# Nanobody replacements against a putative pterin-4-alpha-carbinolamine dehydratase

Target, a putative pterin-4-alpha-carbinolamine dehydratase from Rhodobacterales: MSDILSDEARHLLLEPLLKNGWALAEGRDALVKTYKFDSFVDAFGWMTRVAMWAEKWDHHPAWRNVYKTVEVELWSHDLGGLCAQDAKLARKMDSLICQSC

Starting nanobody, numbered sequentially: QVQLQESGGGSVQAGGSLKLSCAASGRLDDDDAMGWFRQAPGQDREFVATIFDDGEALYADSVKGRFTISRDNAKNTGYLQMNSLKPEDTAVYYCAASSDYDWFNLGAIDYWGQGTQVTVSS

The two are predicted to dock like this:
């Protein structure tokens, strides 16, 4: 059962993301991040890996890809704001970037 | 069905250390996080620490620097190393696991252990 994140949950779950290049959208309860890759194929491959997790979790990003750049926005439309699943997908998106992991 | 069983609780004097274990019987999902909570008498169950599937750990402010959460996925077991224990750490400690990472919505947590008592005497 998903709810809008409480202040405590935001402190725990969102603050690490904000320190890792995510930002809160202006005027909206949403997370935004722009990823830049070395090539279009790297960007598309990363999006494909993210899509597999998004489909598994039935939680899909609003995103756009232009060449080597992917712009991402995460929020829960039914709730009108951020829930734990948004933070979960954001964490997964970052983890799929890490080359030293 | 996943069952969580805590062990390692007991009594120690202030300044001491204890290591709690949480064994999962059954299959956790690959993306499940493990967590620890505690409940002192007359208080609500409160978040202590979580460790995600990728090994990143987050802590409540009250335990940062003193407690370390870890997990061994091959043994399907989580751990909580508690150092520099204070009488205020006295509580029943509960292991938890969930694919829903909203640790402050207790009703959303998938699995709970039965609890293990930790008592820290002054």
């Amino acid at each position: 059962m998903s709810d809008i994140l409480s202040d405590e949950a935001r402190h725990l779950l969102l603050e690490p993301l904000l320190k890792n290049g995510w930002a809160l959208a202006e005027g909206r309860d949403a997370l935004v991040k722009t990823y830049k890759f070395d090539s279009f194929v790297d960007a598309f491959g990363w999006m494909t890996r993210v899509a597999m997790w998004a489909e598994k979790w039935d939680h899909h990003p609003a995103w756009r890809n232009v060449y080597k750049t992917v712009e991402v926005e995460l929020w829960s439309h039914d709730l009108g704001g951020l829930c734990a699943q948004d933070a979960k997908l954001a964490r997964k998106m970052d983890s799929l970037i890490c080359q030293s992991c | 069905q996943v069952q969580l069983q805590e062990s390692g609780g007991g009594s120690v004097q202030a300044g001491g250390s204890l290591k709690l274990s949480c064994a999962a019987s059954g299959r956790l999902d690959d993306d499940d996080a493990m967590g620890w909570f505690r409940q002192a008498p007359g208080q609500d169950r409160e978040f202590v620490a979580t460790i995600f599937d990728d090994g990143e750990a987050l802590y409540a402010d009250s335990v940062k620097g003193r407690f370390t959460i870890s997990r061994d996925n091959a043994k399907n077991t989580g751990y909580l190393q508690m150092n520099s224990l204070k009488p205020e750490d006295t509580a029943v400690y509960y292991c938890a696991a969930s694919s829903d990472y909203d640790w402050f919505n207790l009703g959303a947590i998938d699995y709970w252990g039965q609890g293990t008592q930790v008592t820290v005497s002054s």

None of these binders was made or tested; all structures and binding effects are predictions.

1. Binder D100, in CDR3, grazes target M1 and A84. Does D to N at position 100 strengthen the binder's hold? Result: No, predicted binding stays roughly level. The new amide hydrogen-bonds to M1's backbone, apparently adding little. The starting design remains the reference, which changes only when a mutant beats it.

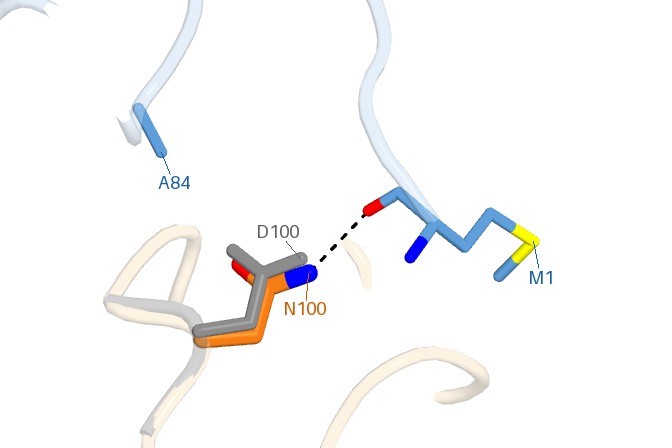
D to N at position 100 near target M1 and A84, with the old side chain gray, the new orange and target residues blue. Dashes in these pictures mark polar contacts in a single prediction; the text goes by what most predictions agree on, which may be fewer bonds.

2. Binder F52 rests against target R91, D100 grazes target M1 and A84, and N105 hydrogen-bonds to target D3. Is binding preserved, improved or reduced following F to E at position 52, D to I at 100 and N to I at 105? Result: Greatly reduced, by prediction. No reliable bound arrangement emerges to show why.

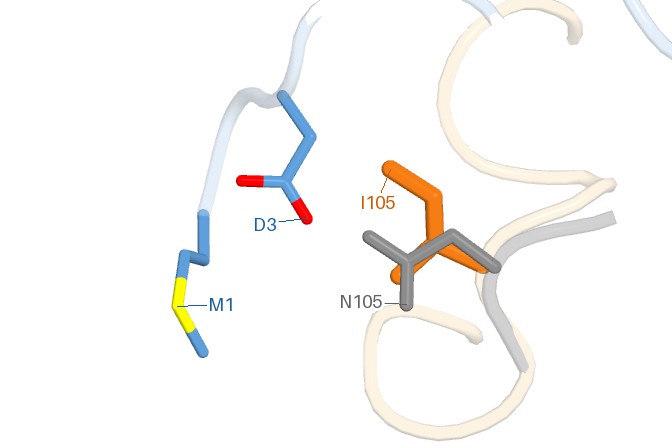
N to I at position 105, overlaid on the reference pose, near target M1 and D3.

3. Binder F104 lies against the target's helical E8, A9 and L12. Does F to Y at position 104 weaken the interaction? Result: No, the modelled interaction tightens. Tyrosine keeps those contacts, although salt bridges to target K56 and K92 and packing against P16 disappear elsewhere. Its hydroxyl may suit the patch's polar edge. This mutant becomes the reference.

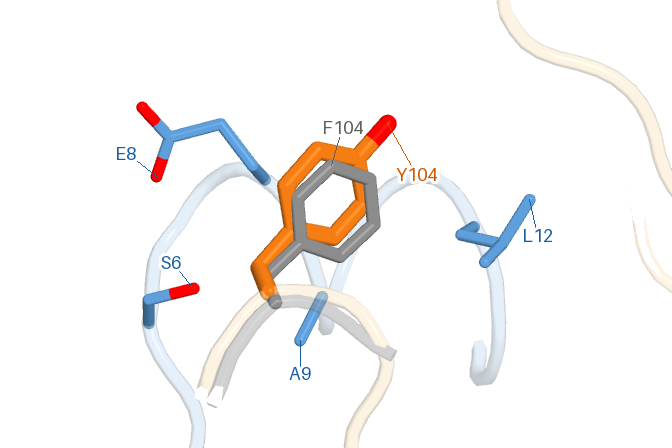
F to Y at position 104 near target E8, A9 and L12.

4. Binder D100 skims target M1 and A84; Y104 covers target E8, A9 and L12. Suppose D to N at position 100 and Y to L at 104 are introduced: what happens to binding? Result: It probably weakens sharply. Leucine reaches the same residues, but binder D31 loses target K88 and binder W103 loses target L12. Since N100 alone is tolerated, the missing ring is the likelier cause.

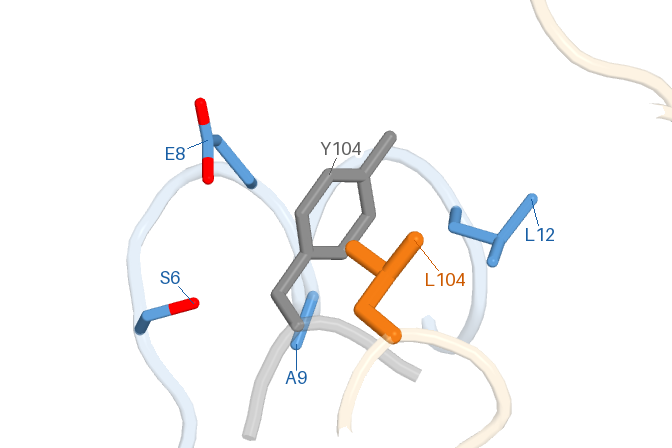
Y to L at position 104 near target E8, A9 and L12.

5. Binder E56 forms a salt bridge with target R91; binder D100 and Y104 sit as before. Do E to D at position 56, D to N at 100 and Y to A at 104 strengthen binding? Result: No, predicted binding gets far weaker. D56 keeps the bridge, but alanine misses target L12 and binder D54 loses R91. Reduced helix coverage may contribute.

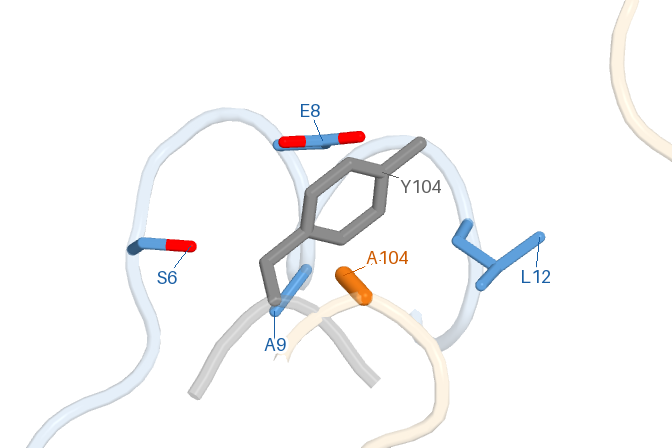
Y to A at position 104 near target E8, A9 and L12.

6. Binder Y104 covers the helix around target L12, and N105 hydrogen-bonds to target D3. Is binding preserved, improved or reduced following Y to F at position 104 and N to H at 105? Result: Much reduced in the model, with no dependable pose. The starting design docks with F104, so histidine may fit poorly beside D3.

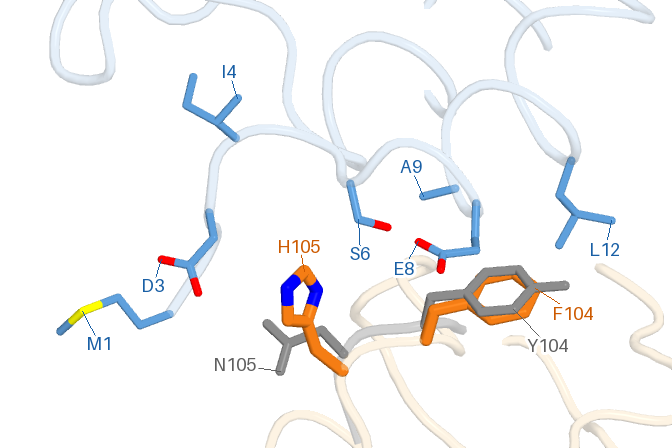
Y to F at position 104 and N to H at 105 near target D3 and L12.

7. Binder D100 and A108 both brush target M1. Do D to N at position 100 and A to L at 108 weaken the interaction? Result: No, it is predicted to tighten. N100 hydrogen-bonds to M1's backbone, L108 nestles against M1, and binder D30 gains a salt bridge with target K56. Which gain matters, if any, is unclear. Both replacements enter the reference.

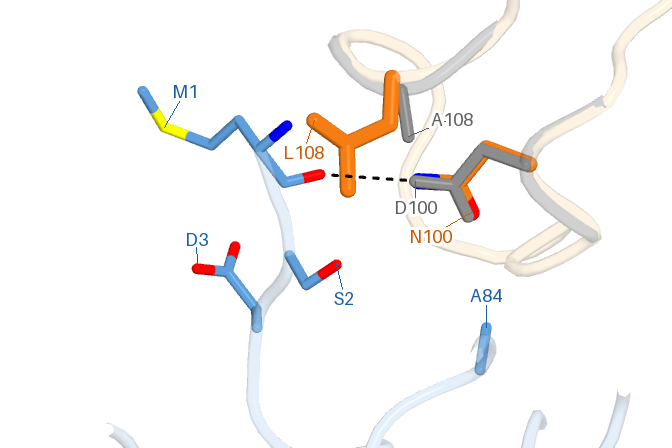
D to N at position 100 and A to L at 108 near target M1.

8. Binder D31 engages target W57 and K88, N100 bonds to target M1, and Y104 covers target L12. Suppose D to Y at position 31, N to W at 100 and Y to L at 104 are introduced: what happens? Result: Binding probably weakens drastically. The model finds no convincing complex; lost charge, added bulk or altered helix packing could each contribute.

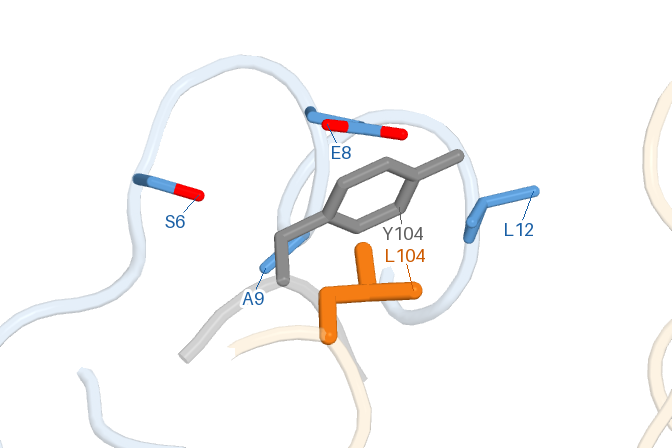
Y to L at position 104 near target E8, A9 and L12.

9. Binder F52, in CDR2, leans on target R91. Does F to L at position 52 strengthen binding? Result: No, computed binding hardly moves. Leucine also rests against R91, suggesting that a ring is unnecessary here. Binder D30 loses its bridge to target K56.

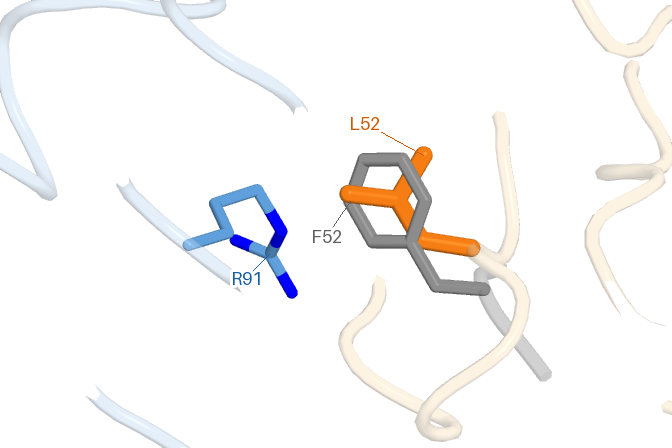
F to L at position 52 near target R91.

10. Binder F52 and D54 meet target R91, and S99's backbone hydrogen-bonds to target K88. Is binding preserved, improved or reduced following F to Y at position 52, D to Y at 54 and S to K at 99? Result: Sharply reduced, by prediction. Y52 and K99 keep the old contacts, while Y54 trades a salt bridge for packing against target S95. Removing an acid and adding lysine may suit this positive surface poorly.

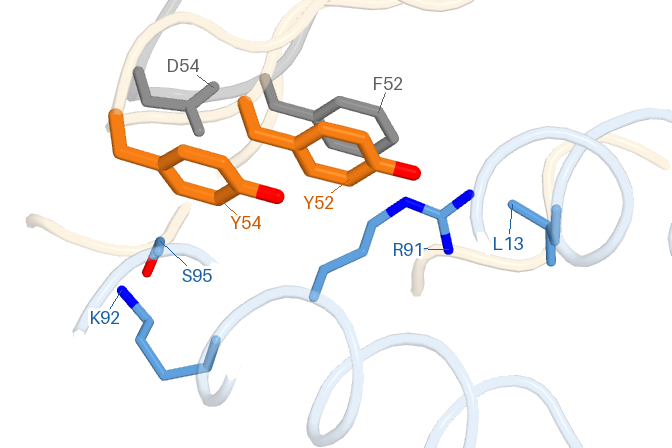
F to Y at position 52 and D to Y at 54 near target R91 and S95.

11. Binder L108 sits against target M1. Does L to V at position 108 weaken the interaction? Result: No, the modelled interaction is essentially unaffected. The shorter valine scarcely reaches M1, and binder N100's hydrogen bond and D30's salt bridge vanish, so these contacts seem dispensable.

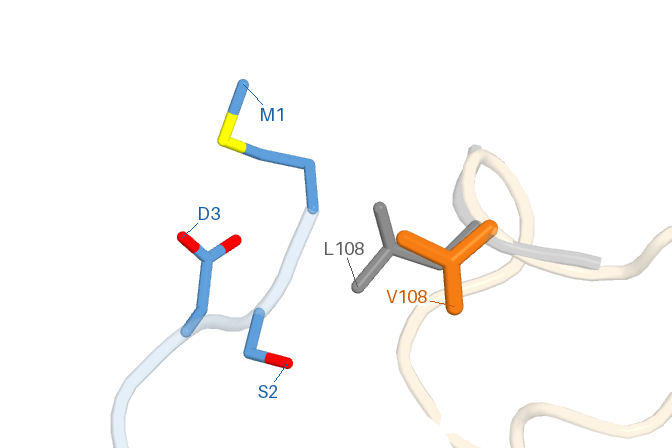
L to V at position 108 near target M1, S2 and D3.

12. Binder E56 pairs with target R91. Suppose E to D at position 56 is introduced: what happens to binding? Result: Probably little change. The salt bridge survives, suggesting that either acid can reach the flexible arginine.

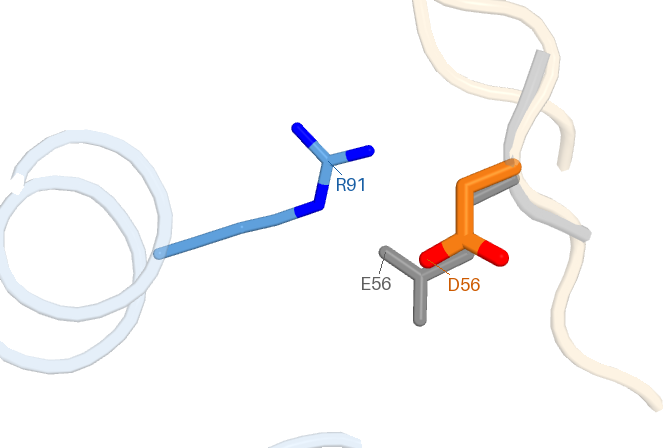
E to D at position 56 near target R91.

13. Binder E56 pairs with target R91, and W103 touches target L12. Do E to D at position 56 and W to F at 103 strengthen binding? Result: No, predicted binding gets far weaker. Both contacts persist, leaving the drop unexplained. D56 alone is tolerated, which points to F103 in this particular combination.

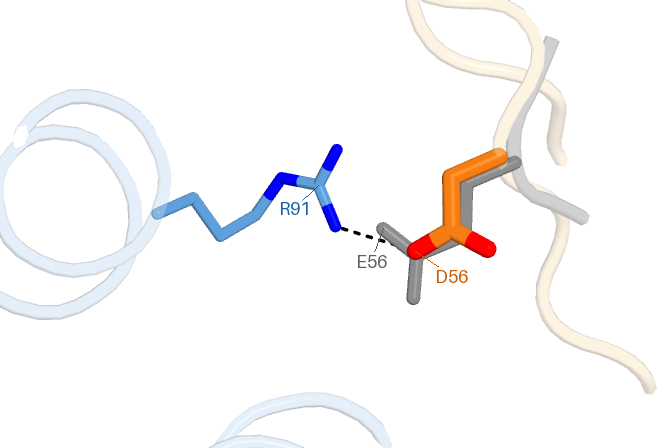
E to D at position 56 near target R91.

14. Binder D30 and D54 form salt bridges with target K56 and R91, respectively. Is binding preserved, improved or reduced following D to N at position 30 and D to E at 54? Result: Reduced in the model. N30 makes a hydrogen bond instead, and E54 keeps its bridge. Other mutants lose the K56 bridge harmlessly, so the cause is uncertain.

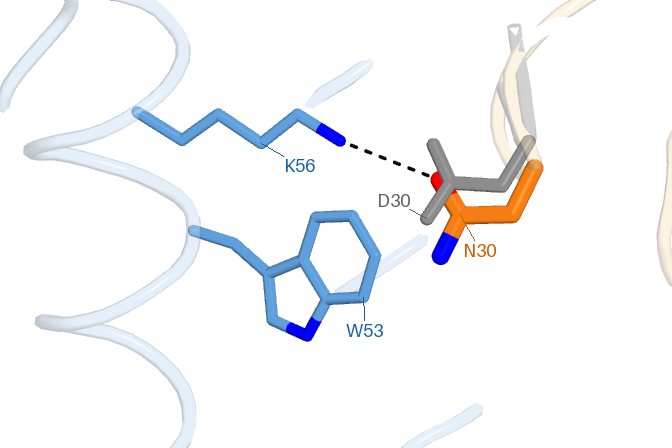
D to N at position 30 near target W53 and K56.

15. Binder L58, Y101 and L108 touch target L12, K88 and M1, respectively. Do L to Q at position 58, Y to R at 101 and L to I at 108 weaken the interaction? Result: Yes, severely, by prediction. No trustworthy pose emerges. Arginine may repel K88, and polar glutamine may suit L12 poorly.

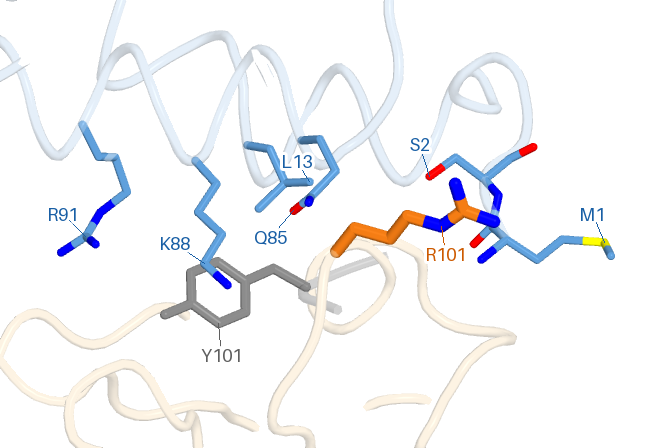
Y to R at position 101, overlaid on the reference pose, near target K88 and R91.

16. Binder E56 pairs with target R91; binder S98 has no lasting target contact. Suppose E to D at position 56 and S to T at 98 are introduced: what happens? Result: Binding probably weakens. D56 keeps its bridge and T98 gains no partner; elsewhere, a bridge to target K92 appears and the one to K56 disappears. Branched threonine might shift CDR3 unfavorably in this setting.

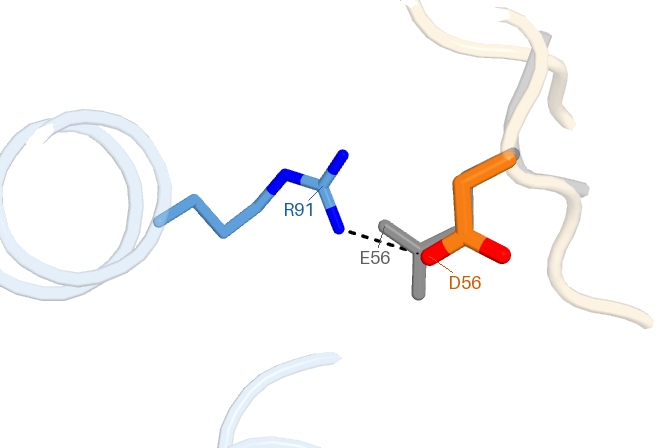
E to D at position 56 near target R91.

17. Binder F52 and E56 meet target R91, and Y104 covers target E8, A9 and L12. Do F to L at position 52, E to D at 56 and Y to S at 104 strengthen binding? Result: No, computed binding falls steeply. Serine trades helix packing for a hydrogen bond to target S6, and binder W103 loses L12. The other replacements are tolerated singly, so losing tyrosine is the likely cause.

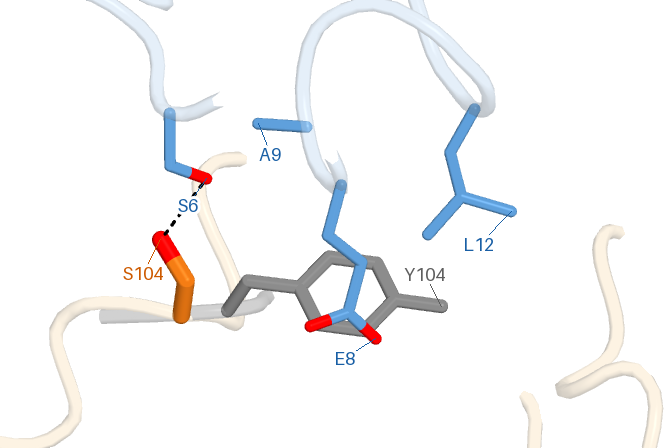
Y to S at position 104 near target S6, E8, A9 and L12.

18. Binder D53 and S98 lack stable target contacts, while W103 touches target L12. Is binding preserved, improved or reduced following D to N at position 53, S to T at 98 and W to F at 103? Result: Improved, by prediction. F103 reaches target L13 as well as L12; N53 and T98 gain no partners. Since T98 and F103 each appear in poorer mutants, the benefit seems to depend on context. This mutant becomes the reference.

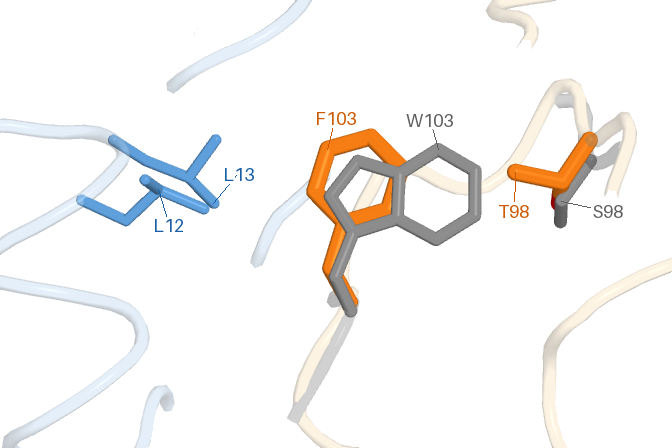
W to F at position 103 and S to T at 98, with target L12 and L13.

The best design overall carries N53, T98, N100, F103, Y104 and L108, and is predicted to bind far better than the start, with a confidently modelled interface: QVQLQESGGGSVQAGGSLKLSCAASGRLDDDDAMGWFRQAPGQDREFVATIFNDGEALYADSVKGRFTISRDNAKNTGYLQMNSLKPEDTAVYYCAATSNYDFYNLGLIDYWGQGTQVTVSS

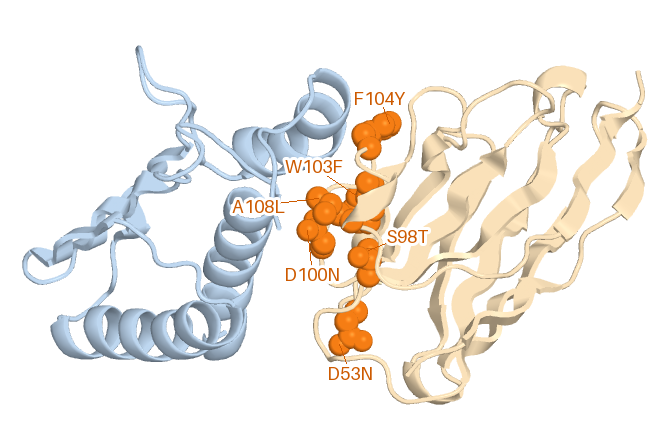
The final complex, with the target pale blue, the binder pale orange and replaced side chains as orange spheres.

What does this target want from a binder? The predictions favor hydrophobic cover around target L12, supplied by binder F47, L58, F103 and Y104. Position 104 gives the clearest lesson: tyrosine beats phenylalanine, and every mutant without a ring there fares much worse. Phenylalanine at 103 succeeds only alongside N53 and T98 among the combinations tried.

They also favor acids facing the target's positive patch: binder D31 at target K88, and binder D54 and E56 at target R91. Position 56 accepts either acid, and 52 accepts leucine or phenylalanine. Near the target's N-terminus, binder N105 supplies a hydrogen bond, while 108 takes leucine or valine. Although the evidence comes from combined replacements, the predictions discourage positive charges at 99 or 101, tyrosine in place of the acids at 31 or 54, a polar residue at 58, and replacing N105.